Q: How does a binder grip a surface where a few greasy side chains lie scattered among acids, bases and exposed backbone?

A: It has to cover the nonpolar patches without stranding polar groups that water would otherwise satisfy. That is the problem at this site, formed by helices and loops of a Bacillaceae protein known as group-specific protein. Every structure and outcome here is computed, and none rests on a binding measurement.

Q: The binder is a nanobody, and both chains are numbered sequentially, with no antibody numbering scheme.

Target: MKFYVASSFKNIPMVRAVTESLRAAGHRLTYDWTQNERASTAKDLERIGQDEKRAILEADVVIVLLPGGKGTHVELGIALAWEKSIYLYSKVPLSLNDSTTFYHLPEIRHITGGLDEFLLLINNHYTYQEASYEQH

Starting binder: QVQLVESGGGLVQAGGSLRLSCTASGRTSSLAATAWFRQAPGKEREFLATVVLDDDSTYYMDSVKGRFTISRDKGKNTVYLQMDSLKPEDTAVYYCTASEADSNYWDYWGQGTQVTVSS

This is the structural model for those sequences.
């Protein structure tokens, strides 16, 4: 499947770990914003924004790694509007003070706990789903 | 608003070690993460490793995992890259970078320091 990871630079190690684990399982990252060079102009910012928007639209799954920043929440909004499959991950349970109303929409799959268990869940789900489609 | 200065590059024989330094100045309290990139001649720039400034969590790409180590001196606003077991393939210009939490790109880049590993 194709995936997009939405998070912040406070979560770079987790973003890289998720990305590399899913790529090793044969999934394709639609855009790697962790590799973006410095944006020097308004045109650079527009290009990055266009690339991110396109990458979310291309993705089969959007993975939101909390805590997020402002950009993360814009990406969540885009994913919700396009009815993407969304996983919302946090290491610890979210308090009401750390939540927004959009986190509680029923189409969002909330996962809390260890990162390894989260990655196993995603990889098993999409491997199983692909096998089901290939059956006749 | 943030300046990054790398130092510690040079010539070293294969199997040797170098320690790179990256000192940050300016409004450094806004920074969320630092990273090291490298670029060999004729190749694309390669992300190597990162450290998050709030909790010192790290990530290393497989190409350098176990050979390179990030450490920090908070009192000097300095991040180090200890490079051990160097190979000729590690020859590159090494860049220190830093970002703010809400950025979609690495905000600040140093000028780079040359590392040359001879066989």
């Amino acid at each position: 499947m194709k995936f997009y990871v939405a998070s912040s630079f406070k979560n770079i190690p987790m973003v890289r770990a998720v990305t590399e684990s899913l790529r090793a399982a044969g999934h394709r990252l639609t855009y790697d914003w962790t590799q973006n060079e410095r944006a020097s102009t308004a045109k650079d910012l527009e290009r990055i924004g266009q690339d991110e928007k396109r990458a979310i639209l291309e993705a089969d799954v959007v993975i939101v790694l909390l805590p997020g920043g402002k950009g993360t929440h814009v990406e969540l909004g885009i994913a919700l509007a396009w009815e993407k499959s969304i996983y919302l991950y946090s290491k610890v349970p979210l308090s009401l003070n750390d939540s927004t109303t959009f986190y509680h929409l029923p189409e969002i799959r909330h996962i809390t706990g260890g990162l390894d268990e989260f990655l196993l869940l995603i990889n098993n789900h999409y491997t199983y789903q692909e096998a089901s489609y290939e059956q006749h | 608003q943030v300046q990054l200065v790398e130092s510690g590059g040079g010539l070293v024989q294969a199997g040797g070690s170098l320690r790179l330094s990256c000192t940050a100045s300016g409004r450094t309290s806004s920074l969320a993460a630092t990273a090291w990139f490298r670029q060999a001649p004729g190749k694309e720039r390669e992300f190597l490793a990162t450290v998050v400034l709030d909790d010192d969590s790290t990530y290393y790409m497989d190409s350098v995992k176990g050979r390179f180590t990030i450490s920090r001196d908070k009192g000097k606003n300095t991040v180090y890259l200890q490079m051990d077991s160097l190979k000729p393939e590690d020859t590159a210009v090494y860049y220190c970078t830093a970002s703010e939490a809400d950025s979609n790109y690495w905000d600040y880049w140093g000028q780079g320091t040359q590392v040359t590993v001879s066989s």

How do the two meet?

A: The binder's CDR2 lies against the target helix carrying Pro13, Arg16 and Ala17. CDR3 contacts target Phe9 and the stretch from Thr34 to Ala39, while framework Arg45 forms a salt bridge with target Glu37. This design is the first incumbent, the best so far, against which a mutant is judged.

Q: What's the likely effect of mutating the binder's tyrosine 59 to tryptophan and asparagine 104 to histidine?

A: A large predicted gain in binding, making this the incumbent. In CDR2, Trp59 keeps tyrosine's contacts with target Pro13, Arg16 and Ala17, and its broader ring reaches Glu20. In CDR3, His104 retains the hydrogen bonds to target Asn36 and Glu52, adds one to the Ser7 backbone, and packs against Trp33 and Glu75. Both cover more surface, so neither can take sole credit.

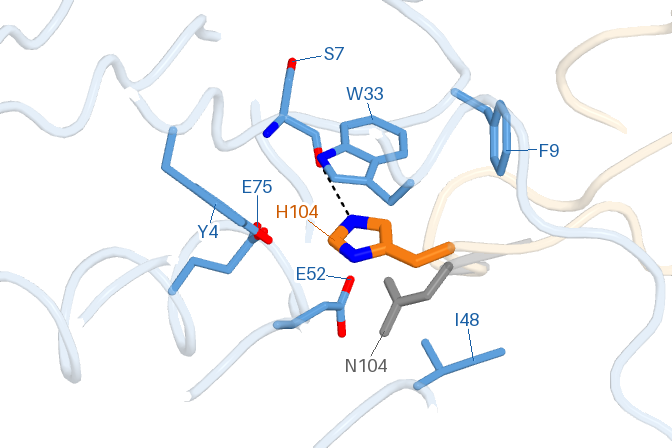
Asparagine 104 to histidine, with the old side chain gray, the new one orange, and target residues including Ser7, Trp33 and Glu52 blue. In every panel, a dashed line is a polar contact in that particular model; a bond that most other predictions lack is treated as absent in the text.

Q: Does changing alanine 33 to arginine and tyrosine 105 to asparagine do anything to binding?

A: Yes, it is predicted to weaken it greatly, and no reliable complex emerges. Ala33, in CDR1, only grazes target Phe9 and Ile12, nonpolar neighbours poorly suited to a long, charged arginine. Tyr105, in CDR3, spreads over target Asn36, Arg38, Ala39, Leu45 and Ile48, which a small amide could hardly cover. Either mutation might be responsible.

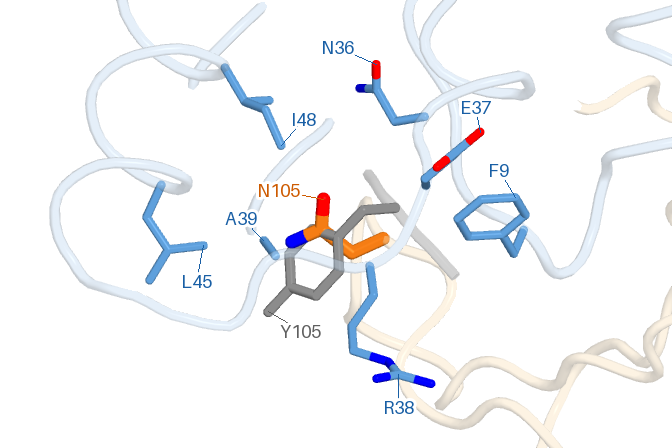
Tyrosine 105 to asparagine, laid onto the earlier pose near target Asn36, Arg38, Leu45 and Ile48.

Q: In deciding what to keep, should we expect valine 52 to threonine with histidine 104 to tyrosine to bind worse than the incumbent?

A: No, it is expected to bind better, and it becomes the incumbent. Thr52, in CDR2, stays against target Pro13 but loses valine's contact with Lys10. Tyr104 gives up histidine's side-chain contacts, keeping only the backbone hydrogen bond to target Asn36. Framework Phe37 and Phe47 gain contacts with target Gln35 and Thr34, respectively, but the losses at the mutated positions leave the improvement poorly explained.

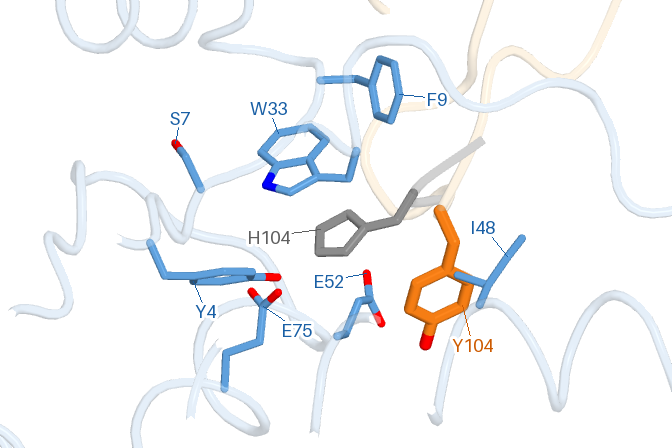
Histidine 104 to tyrosine, among target Ser7, Trp33, Glu52 and Glu75.

Q: Could serine 99 to alanine boost affinity?

A: No, predicted binding stays level, so Ser99 remains. Both small side chains pack against target Phe9 from CDR3, which suggests that the hydroxyl contributes little.

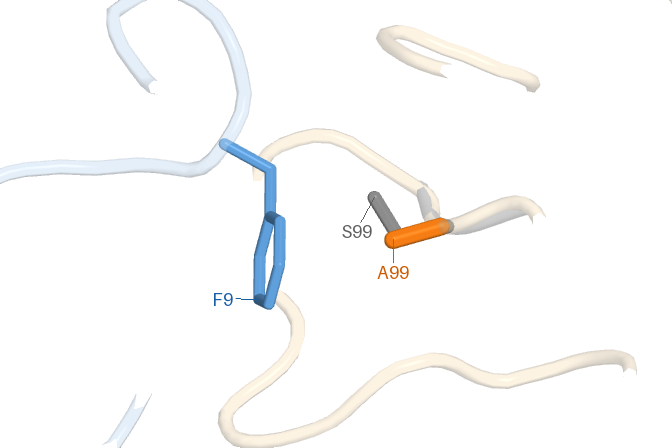
Serine 99 to alanine, beside target Phe9.

Q: What is glutamate 100 to tyrosine likely to do?

A: It is predicted to improve binding, and Tyr100 joins the incumbent. Either residue at this CDR3 position merely brushes target Phe9, so direct contact doesn't explain the gain. Elsewhere, Trp59 regains a contact with target Ala17, and Tyr104 meets target Gly71. Removing a charge or adding a ring may help the loop settle.

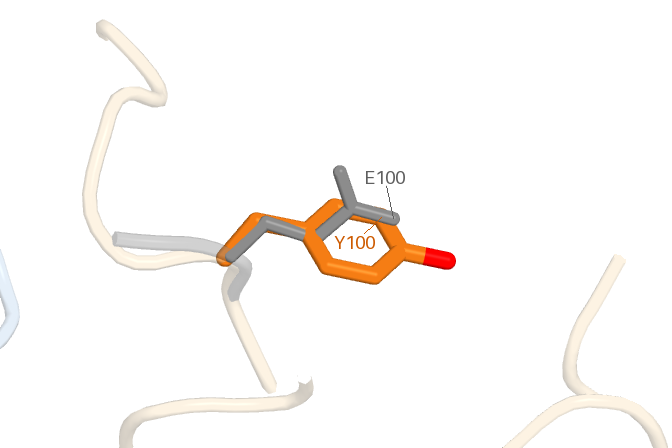
Glutamate 100 to tyrosine, with no target residue close enough to be drawn.

Q: Do serine 99 to aspartate and tyrosine 100 to aspartate affect binding at all?

A: Yes, the prediction is far weaker binding, without a dependable pose. The incumbent stays. Ser99 rests against target Phe9 and Tyr100 lies at its fringe. Adjacent carboxylates would plausibly be costly to strip of water beside that ring, though their effects can't be separated.

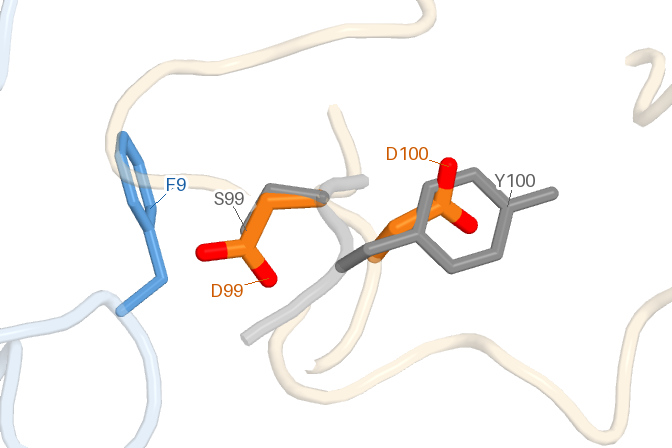
Serine 99 and tyrosine 100 both to aspartate, laid onto the earlier pose by target Phe9.

Q: Should the aspartate 102 to proline mutant bind worse than the incumbent?

A: Yes, it is expected to bind far worse, and the model cannot place it convincingly. Asp102 makes only glancing contact with target Gly69 and Lys70. Proline removes a negative charge near that lysine, but also removes a backbone NH and restricts the chain's geometry, so it may disrupt the shape of CDR3.

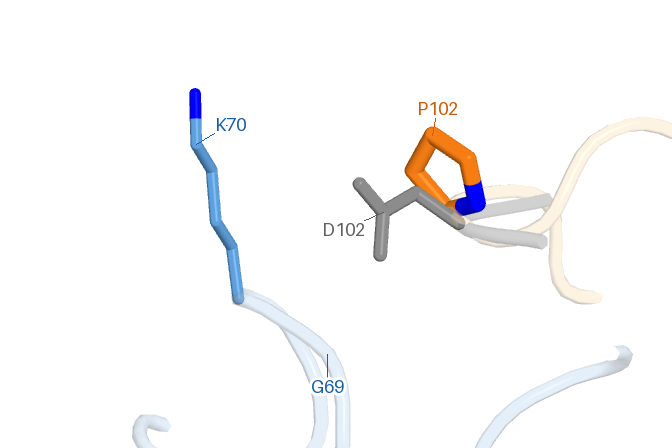
Aspartate 102 to proline, near target Gly69 and Lys70.

Q: Could threonine 50 to tryptophan plus aspartate 107 to asparagine strengthen binding?

A: No, the pair is predicted to reduce binding sharply, leaving no trustworthy pose. Thr50, in CDR2, already sits against target Ile12 and Pro13, where an indole may not fit. Asp107, in CDR3, is just within reach of target Arg38, so neutralizing it could also cost some attraction.

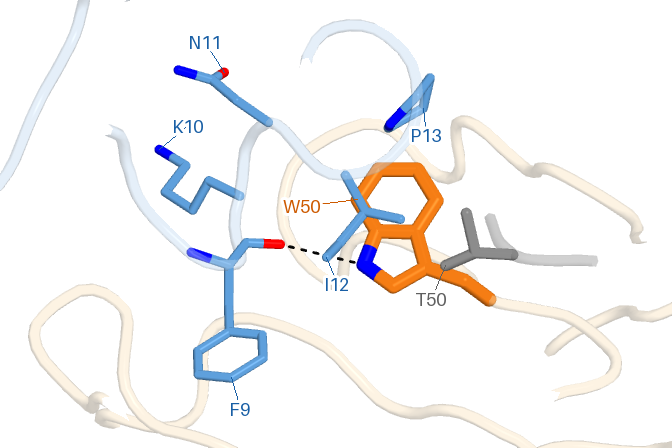
Threonine 50 to tryptophan, by target Ile12 and Pro13.

Q: What's the likely effect of tyrosine 100 to valine with tyrosine 105 to tryptophan?

A: A loss in computed binding, so both tyrosines stay. Val100 is as marginal to target Phe9 as tyrosine is. Trp105 keeps the incumbent's contacts with target Asn36 through Ala39 and adds Leu45 and Ile48. Wider coverage doesn't account for a loss, which may come from a strained fit or from removing the ring at 100.

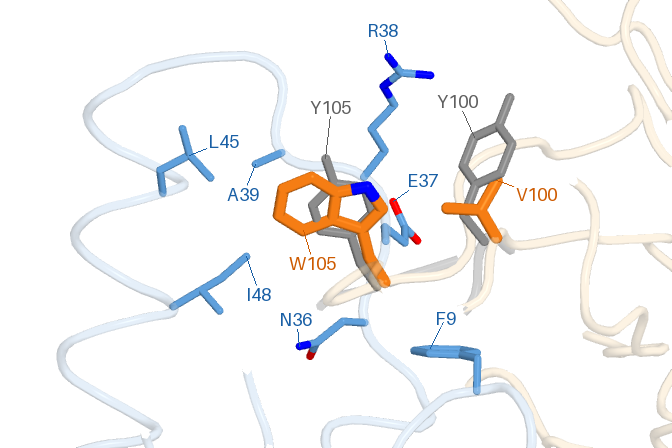
Tyrosine 105 to tryptophan and tyrosine 100 to valine, with target Phe9, Asn36 through Ala39, Leu45 and Ile48.

Q: Does threonine 58 to valine do anything to binding?

A: Not really, it is predicted to be neutral, and Thr58 is retained. This CDR2 residue scarcely reaches target Pro13 in either form, so trading a hydroxyl for a methyl changes little at the interface.

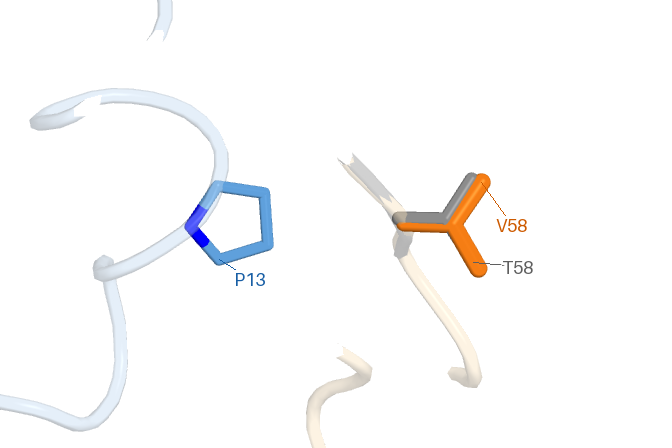
Threonine 58 to valine, near target Pro13.

Q: Would you expect tryptophan 59 to threonine to bind worse than the incumbent?

A: Yes, far worse, with no credible complex predicted. Trp59 lies along the target helix across Pro13, Arg16, Ala17 and Glu20. Threonine is presumably too short to span those turns, and because the mutation comes alone, it makes a strong case for a broad ring here.

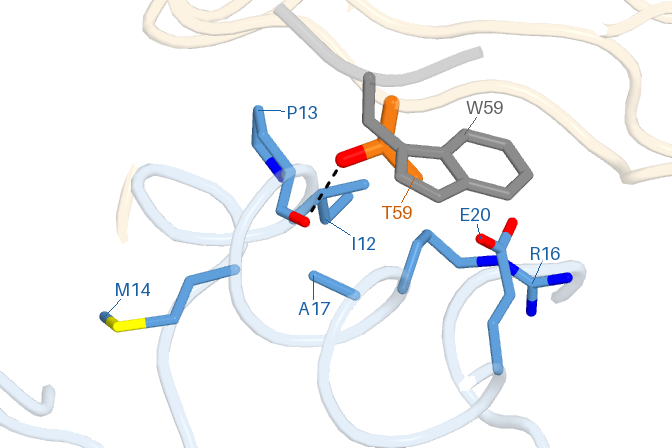
Tryptophan 59 to threonine, facing target Pro13, Arg16, Ala17 and Glu20.

Q: Could threonine 58 to valine together with tyrosine 104 to histidine raise affinity?

A: No, modelled binding holds steady, and the incumbent stands. Val58 again only skims target Pro13. His104 trades tyrosine's contact with target Gly71 for hydrogen bonds to Ser7 and Glu52 and packing against Trp33, Glu52 and Glu75, keeping the backbone bond to Asn36. Those polar gains may just repay the cost of shedding water. Since Val58 alone is neutral, histidine and tyrosine look equivalent, hinting that Thr52 supplied the earlier improvement.

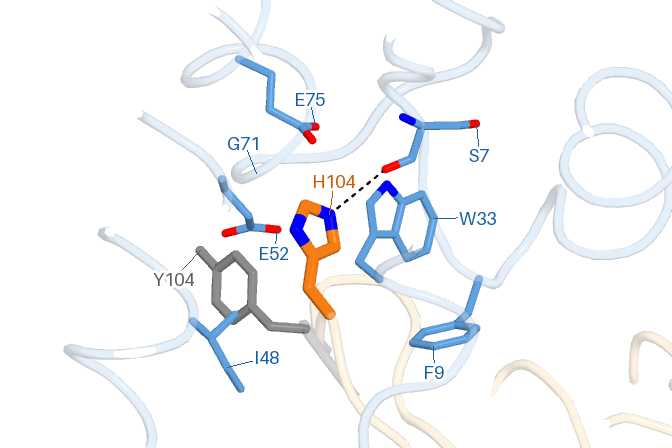
Tyrosine 104 to histidine, among target Ser7, Trp33, Glu52 and Gly71.

Q: What is the likely result of alanine 101 to tryptophan and tyrosine 104 to asparagine?

A: No real change is expected, so neither is carried forward. In CDR3, Trp101 preserves alanine's backbone hydrogen bond with target Phe9 and its packing on Lys10, adding Gly68 and Gly69. Asn104 loses target Gly71, bonds to Glu52 and keeps the backbone link to Asn36. The effects could cancel, or these positions may contribute mainly through their backbones.

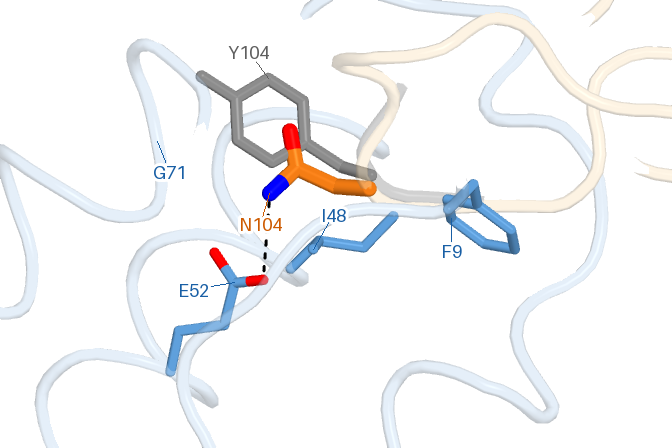
Tyrosine 104 to asparagine, near target Glu52 and Gly71.

Q: Do threonine 52 to aspartate and serine 99 to isoleucine alter binding?

A: Yes, they are predicted to weaken it severely, and no convincing pose is found. Asp52 would put a charge where threonine touches the target's nonpolar Pro13. Ile99 would bring branched bulk against target Phe9, where serine and alanine both fit. Either could be the cause, and the incumbent keeps its place.

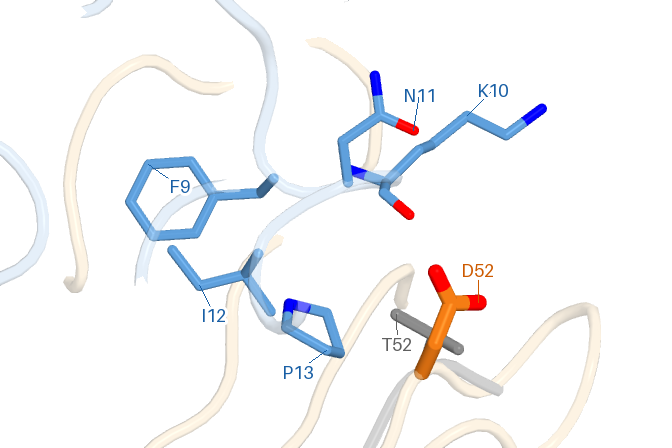
Threonine 52 to aspartate, laid onto the earlier pose near target Lys10 and Pro13.

Q: Should tyrosine 105 to serine with tyrosine 108 to proline bind worse than the incumbent?

A: Yes, it is expected to bind worse, so it is set aside. Ser105 still touches target Asn36 through Ala39 and adds a hydrogen bond to the Ala39 backbone, but offers much less surface. Pro108 loses tyrosine's faint contact with target Arg38 and may distort the end of CDR3. The binder's Asp62 also comes close to target Glu20, a possible repulsion, although Trp59 gains a hydrogen bond to that glutamate.

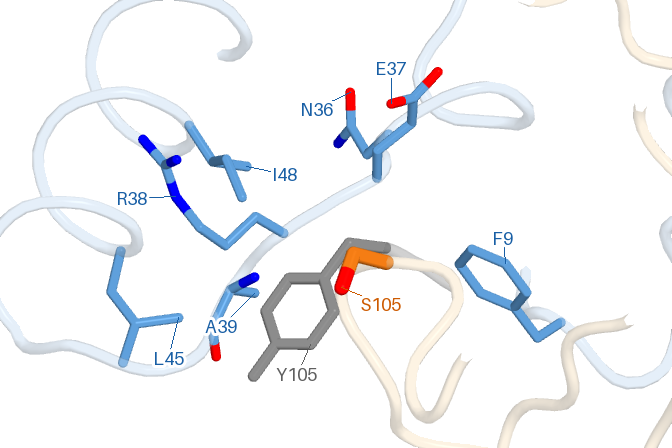
Tyrosine 105 to serine, beside target Asn36, Glu37, Arg38 and Ala39.

Q: Could threonine 50 to tryptophan and serine 103 to tryptophan boost binding?

A: No, computed binding drops steeply, with no reliable arrangement of the two chains. Ser103, in CDR3, hardly touches target Phe9, while Thr50 fits against Ile12 and Pro13. Both mutants containing Trp50 lose their pose, which points to crowding there, though neither tests it alone.

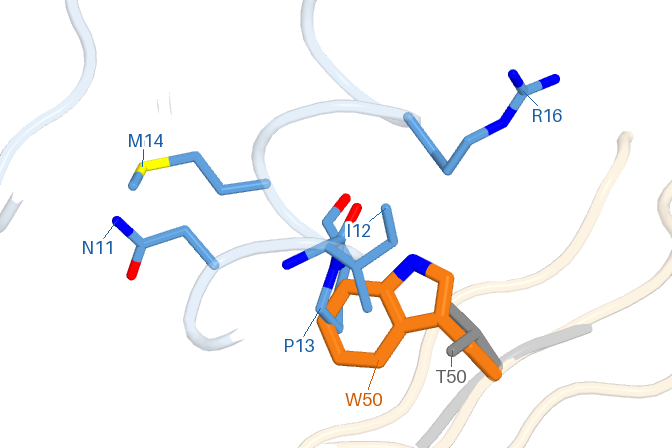
Threonine 50 to tryptophan, laid onto the earlier pose by target Ile12, Pro13 and Arg16.

Q: What's the likely effect of alanine 101 to leucine and tyrosine 105 to valine?

A: A large predicted loss in binding. Leu101 still packs on target Lys10, but the backbone hydrogen bond with Phe9 disappears. Bulk alone is an unlikely reason, since Trp101 keeps that bond. Val105 touches the same target stretch as tyrosine with a smaller surface. A new salt bridge from binder Asp54 to target Lys10 apparently cannot compensate.

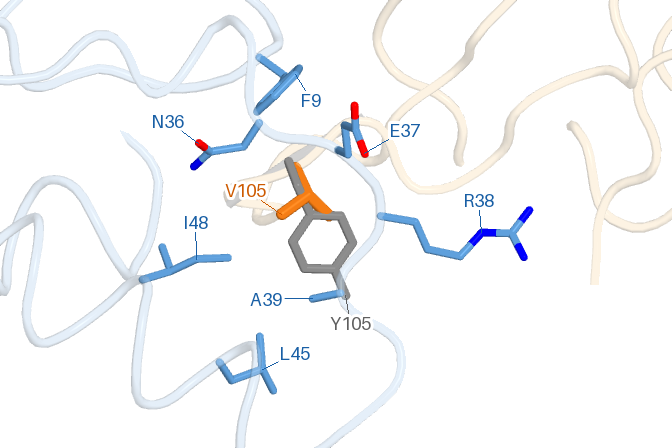
Tyrosine 105 to valine, with target Asn36 through Ala39, Leu45 and Ile48.

Q: Which design comes out best overall?

A: The incumbent carrying Thr52, Trp59, Tyr100 and Tyr104. Its modelled interface is confident, and it is predicted to bind far better than the starting design.

Final binder: QVQLVESGGGLVQAGGSLRLSCTASGRTSSLAATAWFRQAPGKEREFLATVTLDDDSTWYMDSVKGRFTISRDKGKNTVYLQMDSLKPEDTAVYYCTASYADSYYWDYWGQGTQVTVSS

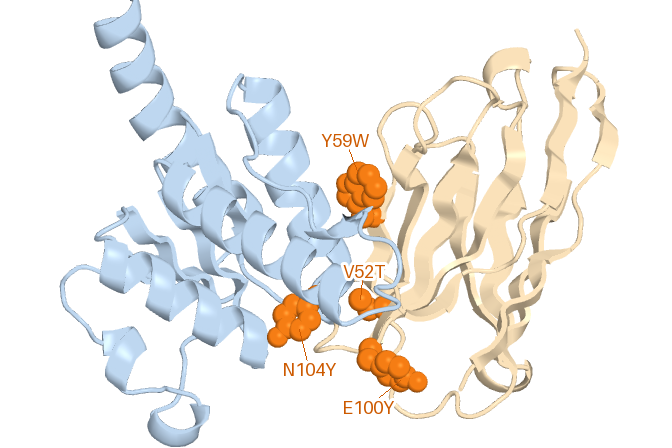
The whole final complex, with the target pale blue, the binder pale orange, and side chains that differ from the start as orange spheres.

Q: So what does this target want from a binder?

A: The predictions favor a broad aromatic at binder position 59, lying along the target helix from Pro13 to Glu20, with compact, uncharged residues at 50 and 52 against Ile12 and Pro13. Framework Phe37 and Phe47 add packing around target Gln35, and Arg45 pairs with target Glu37.

In CDR3, they favor a small residue at 99, tyrosine over glutamate at 100, and a backbone able to hydrogen-bond from 101 to target Phe9 and from 104 and 106 to target Asn36. Trp106 also covers target Phe9 and Ile12. Position 104 accepts tyrosine, histidine or apparently asparagine, whereas tyrosine looks safest at 105, although every replacement there comes with a second mutation.

The clearest things to avoid are a short side chain at 59 and proline at 102. Paired mutations also argue against bulk at 50 or 99 and new charges beside the target's Phe9, Ile12 and Pro13. Extra contacts alone do not reliably improve predicted binding.